Nanobody variants against a bacterial DUF1036 domain-containing protein

Target sequence, possibly one domain of the protein: MLKFVNATTQDIWVSYMFYSPDVCSDEGGNWQAIGWYHMAPGGSTVPYANDLDDVHNRYWCYYAENADRSVVWAGPYSVYAPENGAAFNRCYQIGDTASRIIGMRLFDVGDNDNFTMTLTR

Starting nanobody, numbered sequentially along the chain: QVQLVESVGGLVQPGDSLRLSCAASGPNLIILVTAWFRQVPGKEREFVSHIKYDGSTEYADSVEGRFTISRDSAKRTVYLQMNTLAPEDTAAYYCAARDSGDDASRDPKTYQSWGQGTLVTVSS

Structure prediction before any mutation:
């Protein structure tokens, strides 16, 4: 499983992205982005419940923000996401000019079947 | 898709050095492994070296100690420094890239993007 823990004093919204060539063909960029998942202060979420080994890629992505975006966890990989925290599921390279762009960041889950990403200020 | 362009190869003598480059282009790229393969006509593509996202490198036994792979992330370019070249290094050299970081990085079948190849000839 992939677990996020909100170790901050703020509400946090997280989205993640994983290697998914069967669902997201070459035009989709082989990666699938899913969000939003809300965490109250001190809360947690498990957006991916299966063994991480089932994805066949040790590198994953996430993006996270607080309510007013004064704090973000971001990287260079652009993904289109709904502005209002609505659920989304899209292929990485598929654009949508009506959405906002978030920047996904890479992280390495290693050879682990389970991984916890703890968000701190 | 990622587009890869190799530098021009060359004709060199045994003991010479040559540096190949592989420039990647395309919007919003995910590249987790960049590799060099080589191929002699009539044989399968042979792994030469790779560099992973975290900067770690691996080499085929036949080139270890002579070849060095490196990356300039600002230029989106990977280099292969080939020292102490020998006639057995004569081949078409291909750069390849993949958006997965799994252990199969030495297998050419796991790479999605390929350069057109560049010929390196080491004469006697």
């Amino acid at each position: 499983m992939l677990k996020f823990v909100n170790a901050t004093t703020q509400d946090i919204w997280v989205s993640y992205m994983f290697y998914s060539p069967d669902v997201c063909s070459d035009e989709g960029g082989n990666w699938q982005a899913i969000g939003w998942y809300h965490m109250a202060p001190g809360g947690s979420t498990v957006p991916y419940a299966n063994d991480l080994d089932d994805v066949h890629n040790r590198y994953w992505c996430y993006y996270a923000e607080n309510a007013d975006r004064s704090v973000v966890w971001a990287g260079p990989y652009s993904v289109y996401a709904p502005e209002n925290g609505a659920a989304f599921n899209r292929c990485y390279q598929i654009g949508d000019t009506a959405s906002r762009i978030i920047g996904m960041r890479l992280f390495d889950v290693g050879d682990n079947d389970n991984f916890t990403m703890t968000l701190t200020r | 898709q990622v587009q890869l362009v190799e530098s021009v190869g060359g004709l060199v003598q045994p003991g010479d050095s040559l540096r190949l480059s592989c420039a990647a282009s395309g919007p919003n790229l995910i590249i987790l492994v960049t590799a060099w393969f080589r191929q002699v006509p009539g044989k399968e593509r042979e792994f030469v070296s790779h560099i992973k996202y975290d900067g770690s490198t691996e080499y085929a036994d036949s080139v270890e100690g002579r070849f060095t792979i490196s990356r300039d992330s600002a230029k989106r370019t990977v280099y292969l420094q080939m020292n102490t070249l020998a006639p057995e290094d004569t081949a078409a050299y291909y750069c390849a890239a993949r958006d997965s970081g799994d252990d199969a990085s030495r297998d050419p079948k796991t790479y999605q993007s390929w350069g057109q190849g560049t010929l390196v000839t080491v004469s006697s």

The structures here are computed, so every effect on binding is a prediction, not a measurement.

1. Swapping L to R at position 32 and D to Y at position 99 is predicted to destabilize the complex severely. In CDR1, L32 lies against the target's W31, Y59 and L106, a poor home for a charge. In CDR3, D99 hydrogen-bonds to target N30 and, through its backbone, to W31 and N57. The mutant has no reliable pose, and either swap could be responsible.

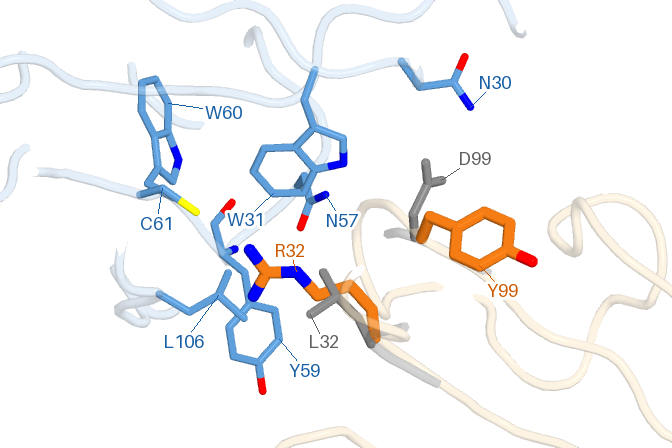
L32R and D99Y overlaid on the earlier pose near target N30, W31, Y59 and L106, with old side chains gray, new ones orange and target residues blue. Throughout, dashed lines are the polar contacts of just the one model drawn; the discussion ignores those that don't recur across predictions.

2. With N to V at position 28 and L to Y at position 32, the modelled interaction gets much weaker. N28, in CDR1, hydrogen-bonds to target S78, Y92 and Q93. Valine cannot replace its side-chain bonds, and tyrosine may crowd the leucine's site, but the placement is too uncertain to tell which matters.

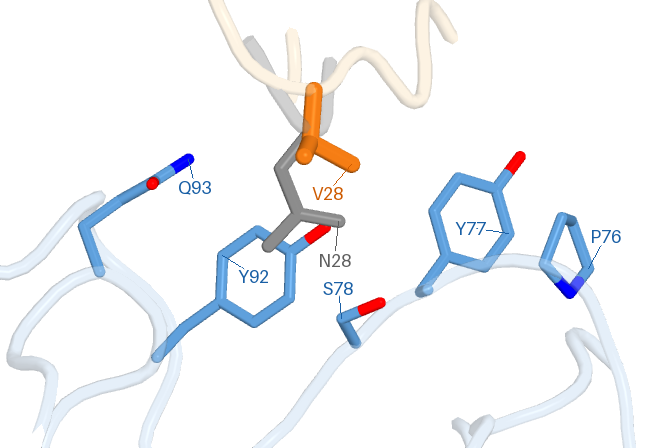
N28V overlaid on the earlier pose, beside target S78, Y92 and Q93.

3. N to T at position 28 leaves predicted binding about the same. Threonine gives up the asparagine's hydrogen bonds and rests against target P76 and Y77 instead. Those bonds therefore seem replaceable, but the starting sequence remains the working design.

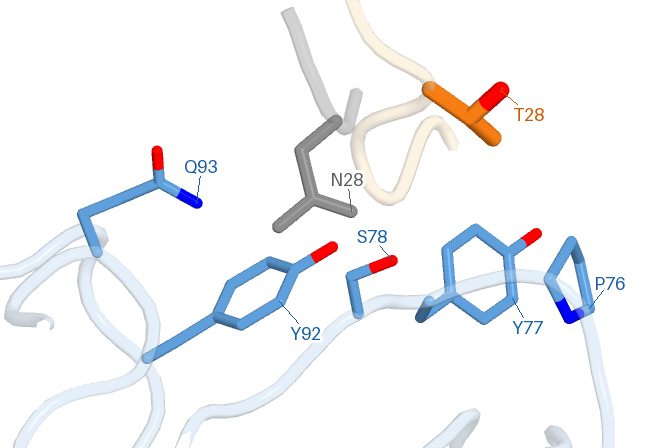
N28T with target P76, Y77, S78 and Y92.

4. A mutant with D to M at position 99 is less likely to bind, by the model. Methionine has no carboxylate to accept a hydrogen bond from target N30, a plausible cause, although the mutant cannot be positioned with confidence.

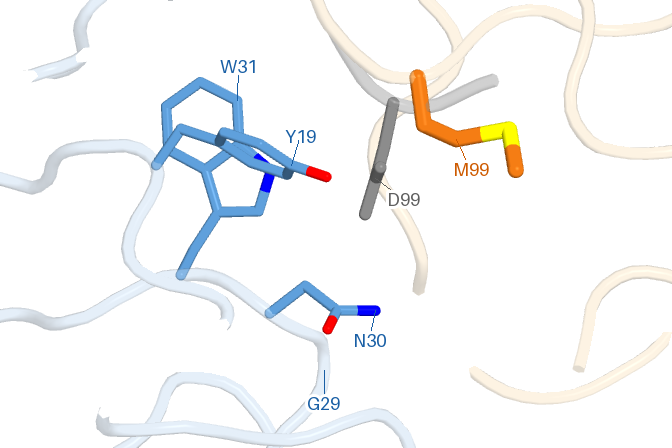
D99M near target Y19, N30 and W31.

5. G to F at position 101 is predicted to stabilize the complex greatly. Glycine at this CDR3 position offers only a backbone hydrogen bond to target N57. That bond is absent here, but the new ring lies against target R58 and Y59. An arginine and a tyrosine are both good partners for an aromatic face, which probably explains the gain. This mutant becomes the working design.

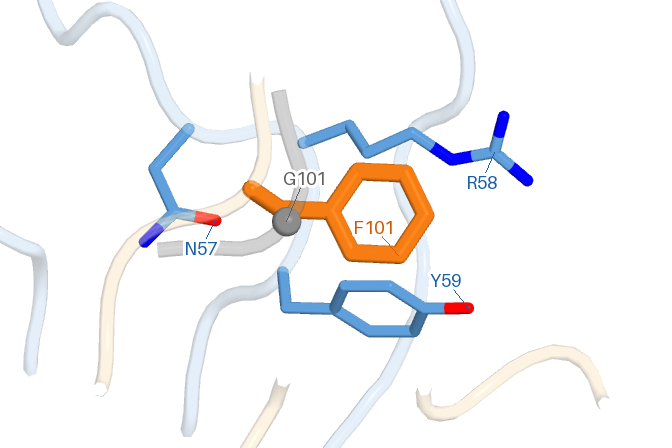
G101F beside target N57, R58 and Y59.

6. The modelled interaction gets stronger with L to V at position 29 and R to K at position 98. In CDR1, L29 only grazes target Y77 and Y92, and valine adds a light touch on Q93. Neither residue at 98, in CDR3, has a lasting target contact. These contacts do not explain the gain, and neither swap can be credited alone. Both join the working design, in which F101 also makes backbone hydrogen bonds to target N57 and R58.

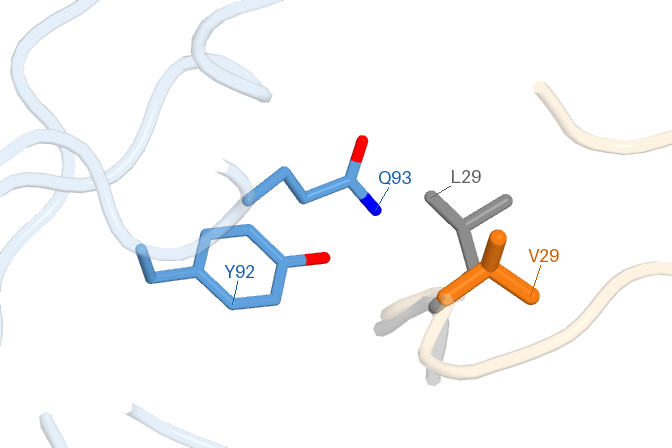
L29V near target Y92 and Q93.

7. Combining V to M at position 29 with F to H at position 101 makes the nanobody far less likely to bind, by the model. M29 brushes only target Y77. H101 still meets target R58 and Y59 and keeps the bond to N57, but loses the one to the R58 backbone. The smaller, more polar ring may suit this surface less well, though methionine could share the blame.

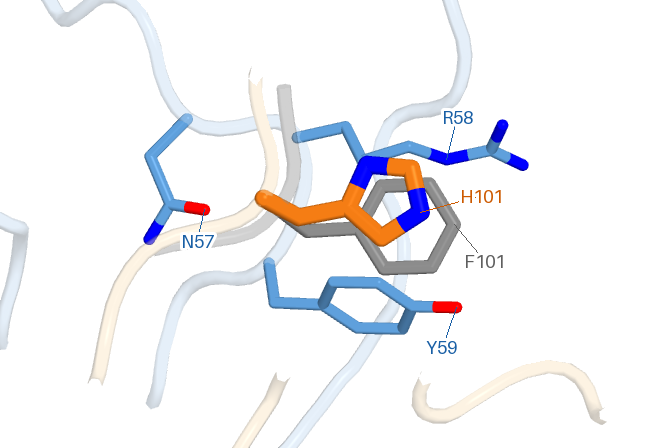
F101H with target N57, R58 and Y59.

8. Y to R at position 53, together with D to F at position 99, is predicted to destabilize the complex heavily, and no dependable pose emerges. Y53, in CDR2, normally covers target Y59 and L106. The pair brings a charge to that hydrophobic patch while removing the aspartate's bond to target N30, and either could be costly.

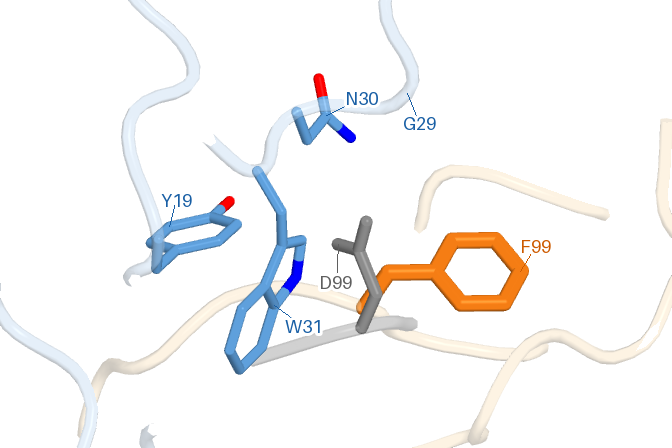
D99F overlaid on the earlier pose, near target Y19, N30 and W31.

9. For L to I at position 32, the modelled interaction gets weaker. Isoleucine reaches the same target residues, W31, Y59 and L106, but branches closer to the backbone and may fit them differently. Elsewhere, the binder's I30 gains a backbone bond to target Y92 and its S100 meets target N57, while its D54 comes near the like-charged target D108. Shape or repulsion might contribute, but the contacts do not settle it.

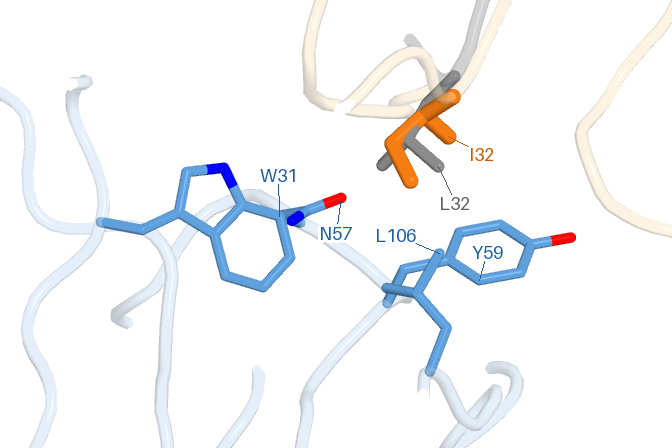
L32I among target W31, N57, Y59 and L106.

10. The mutant carrying D to A at position 54 and D to P at position 99 is much less likely to bind, by the model, and its placement is uncertain. D54, in CDR2, only skims target R58 and Y59. Proline at 99 removes both the carboxylate and the backbone NH and constrains the loop, making it the likelier culprit, though the swaps are not separated.

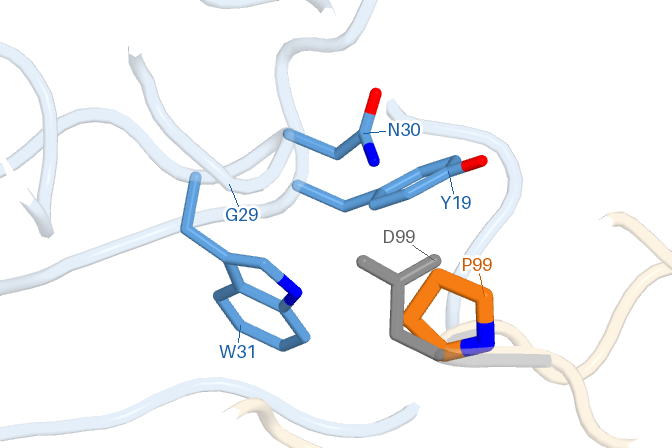
D99P near target Y19, N30 and W31.

11. A large destabilization is predicted for D to I at position 99 with F to N at position 101. Isoleucine cannot make the side-chain bond to target N30, and asparagine has no ring to lay against target R58 and Y59. With both features gone, the model finds no convincing way to seat the nanobody.

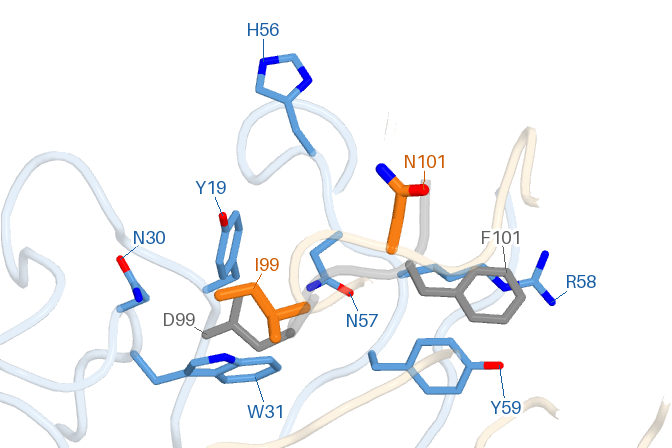
D99I and F101N near target N30, W31, R58 and Y59.

12. Changing D to Q at position 54 is predicted to destabilize the complex. Glutamine makes fuller contact with target Y59, the binder's N28 gains a bond to target Y92, and its D99 now bonds to target W31 by side chain instead of backbone. The extra contact does not pay, perhaps because the lost negative charge complements target R58, although no salt bridge is seen.

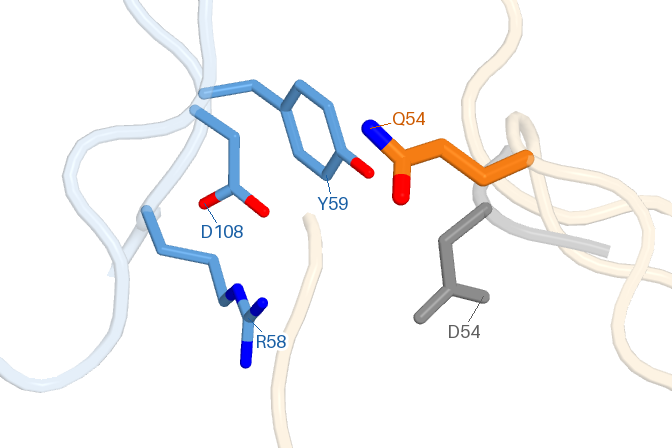
D54Q with target R58, Y59 and D108.

13. With Y to R at position 53 and F to N at position 101, the modelled interaction gets far weaker. R53 still lies along target Y59 and L106 and adds a hydrogen bond to Y77. N101 keeps Y59 but loses R58 and both backbone bonds, and the binder's L32 slips off target L106. A new polar contact seems poor compensation for two lost rings, whose separate costs are unknown.

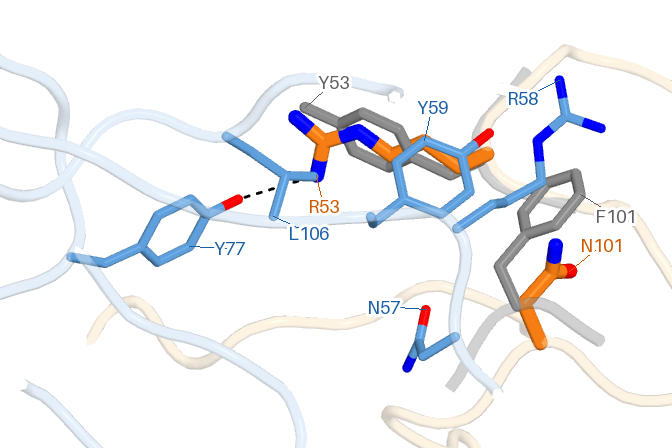
Y53R and F101N with target R58, Y59, Y77 and L106.

14. F to L at position 101 makes binding less likely, by the model. Leucine still contacts target R58 and Y59, but the backbone bonds to N57 and R58 disappear, and the binder's D99 again switches from backbone to side chain in bonding target W31. Hydrophobicity alone appears insufficient, and the flat phenyl ring may seat the loop better.

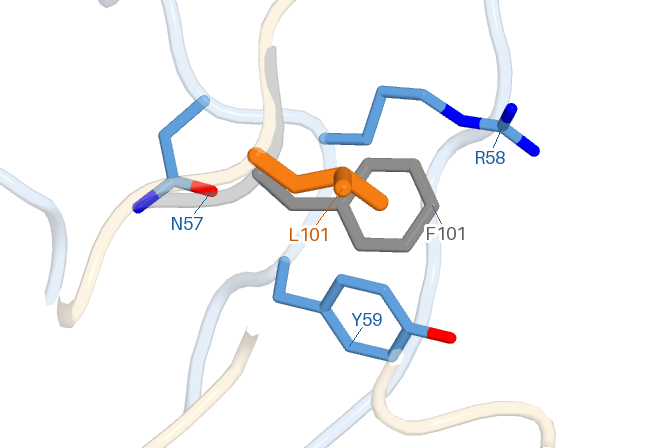
F101L beside target N57, R58 and Y59.

15. I to F at position 30 is predicted to destabilize the complex sharply. This CDR1 isoleucine nestles among target W31, Y77 and Y92. Phenylalanine is also hydrophobic, so bulk or shape is the probable trouble, though there is no trustworthy pose to confirm a clash.

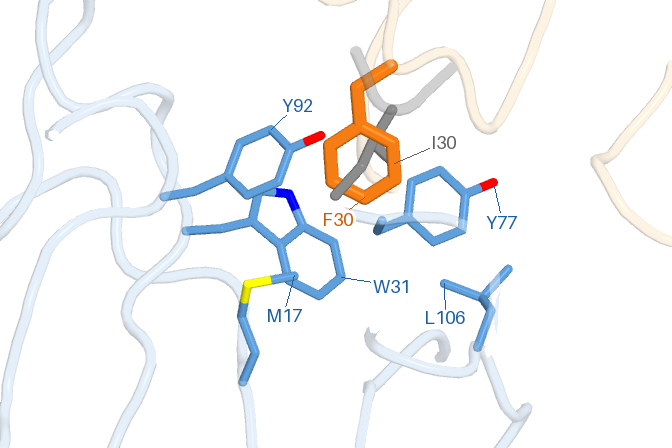
I30F among target M17, W31, Y77 and Y92.

16. The modelled interaction gets much weaker with D to L at position 54. Like glutamine, leucine leans on target Y59 and brings the same changes at the binder's N28 and D99, but here F101 also loses its backbone bond to target N57. Both results suggest that a larger, uncharged residue at 54 unsettles the neighbouring CDR3 contacts.

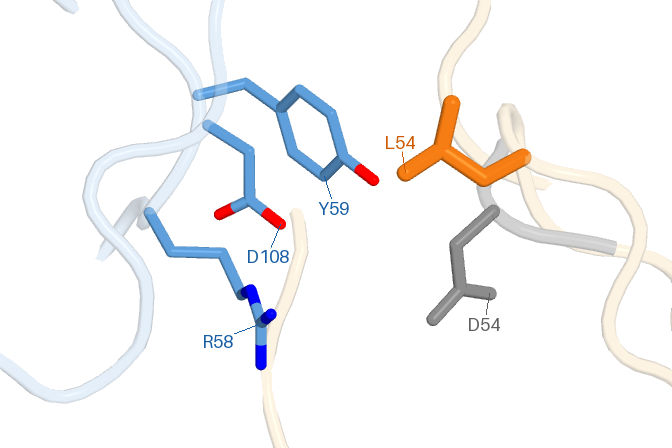
D54L with target R58, Y59 and D108.

17. Pairing N to R at position 28 with L to D at position 32 leaves the nanobody far less likely to bind, by the model, with no settled pose. Arginine is much longer than the asparagine beside target S78 and Y92. Aspartate would bury a charge against target W31, Y59 and L106, usually an expensive arrangement, but either swap could account for the loss.

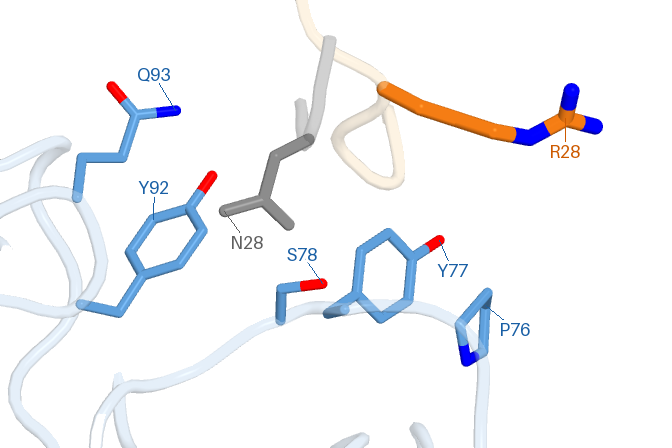
N28R overlaid on the earlier pose, near target S78, Y92 and Q93.

18. I to V at position 30 plus D to G at position 99 is predicted to destabilize the complex greatly. Valine meets the same target aromatics with less bulk. Glycine makes backbone bonds to target W31 and N57 but loses N30. CDR1 also rearranges: the binder's N28 trades target S78 for a bond to the P76 backbone, while its P27 and V29 settle against target Q93. Looser packing and the missing carboxylate may both count.

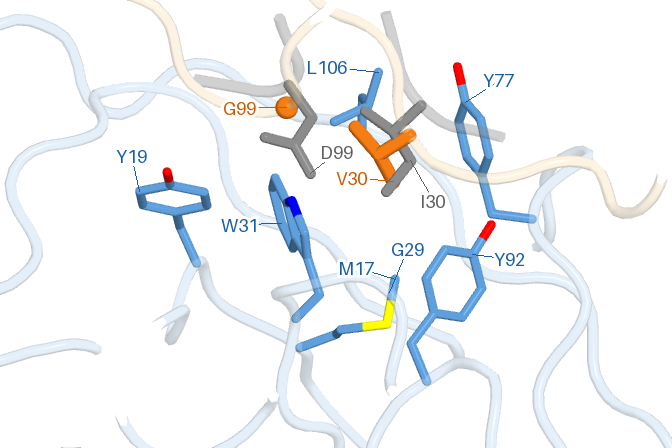
I30V and D99G with target Y19, W31, Y77 and Y92.

The best design is mutant 6, carrying G to F at position 101, L to V at position 29 and R to K at position 98. Its interface is modelled with confidence, and it is predicted to bind far better than the starting nanobody.

Final sequence: QVQLVESVGGLVQPGDSLRLSCAASGPNVIILVTAWFRQVPGKEREFVSHIKYDGSTEYADSVEGRFTISRDSAKRTVYLQMNTLAPEDTAAYYCAAKDSFDDASRDPKTYQSWGQGTLVTVSS

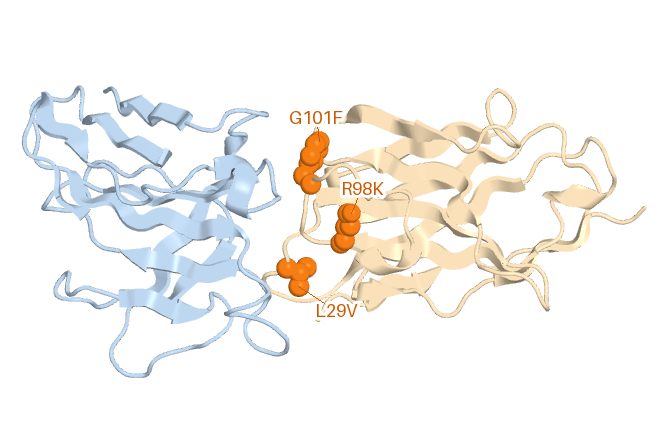
The final complex, with the target pale blue, the binder pale orange and the side chains that differ from the start as orange spheres.

Against this target, the predictions favor hydrophobic side chains of closely matched shape on a largely aromatic surface. The binder's I30 fits among target W31, Y77 and Y92, and its L32 and Y53 cover target Y59 and L106. Phenylalanine at 101, against target R58 and Y59, gives the largest predicted gain. Around this core the model prefers aspartate at 99, bonded to target N30, and aspartate at 54 despite its slight contact. S100 rests on target Y19 but is untested. Position 28 accepts asparagine or threonine, and V29 and K98 are favored as a pair.

The predictions argue against a ring at 30, isoleucine at 32, leucine at 101, larger neutral residues at 54 and giving up the aspartate at 99. Charges at 32 or 53 and polar residues at 101 also look unfavorable, though they appear only in combined swaps.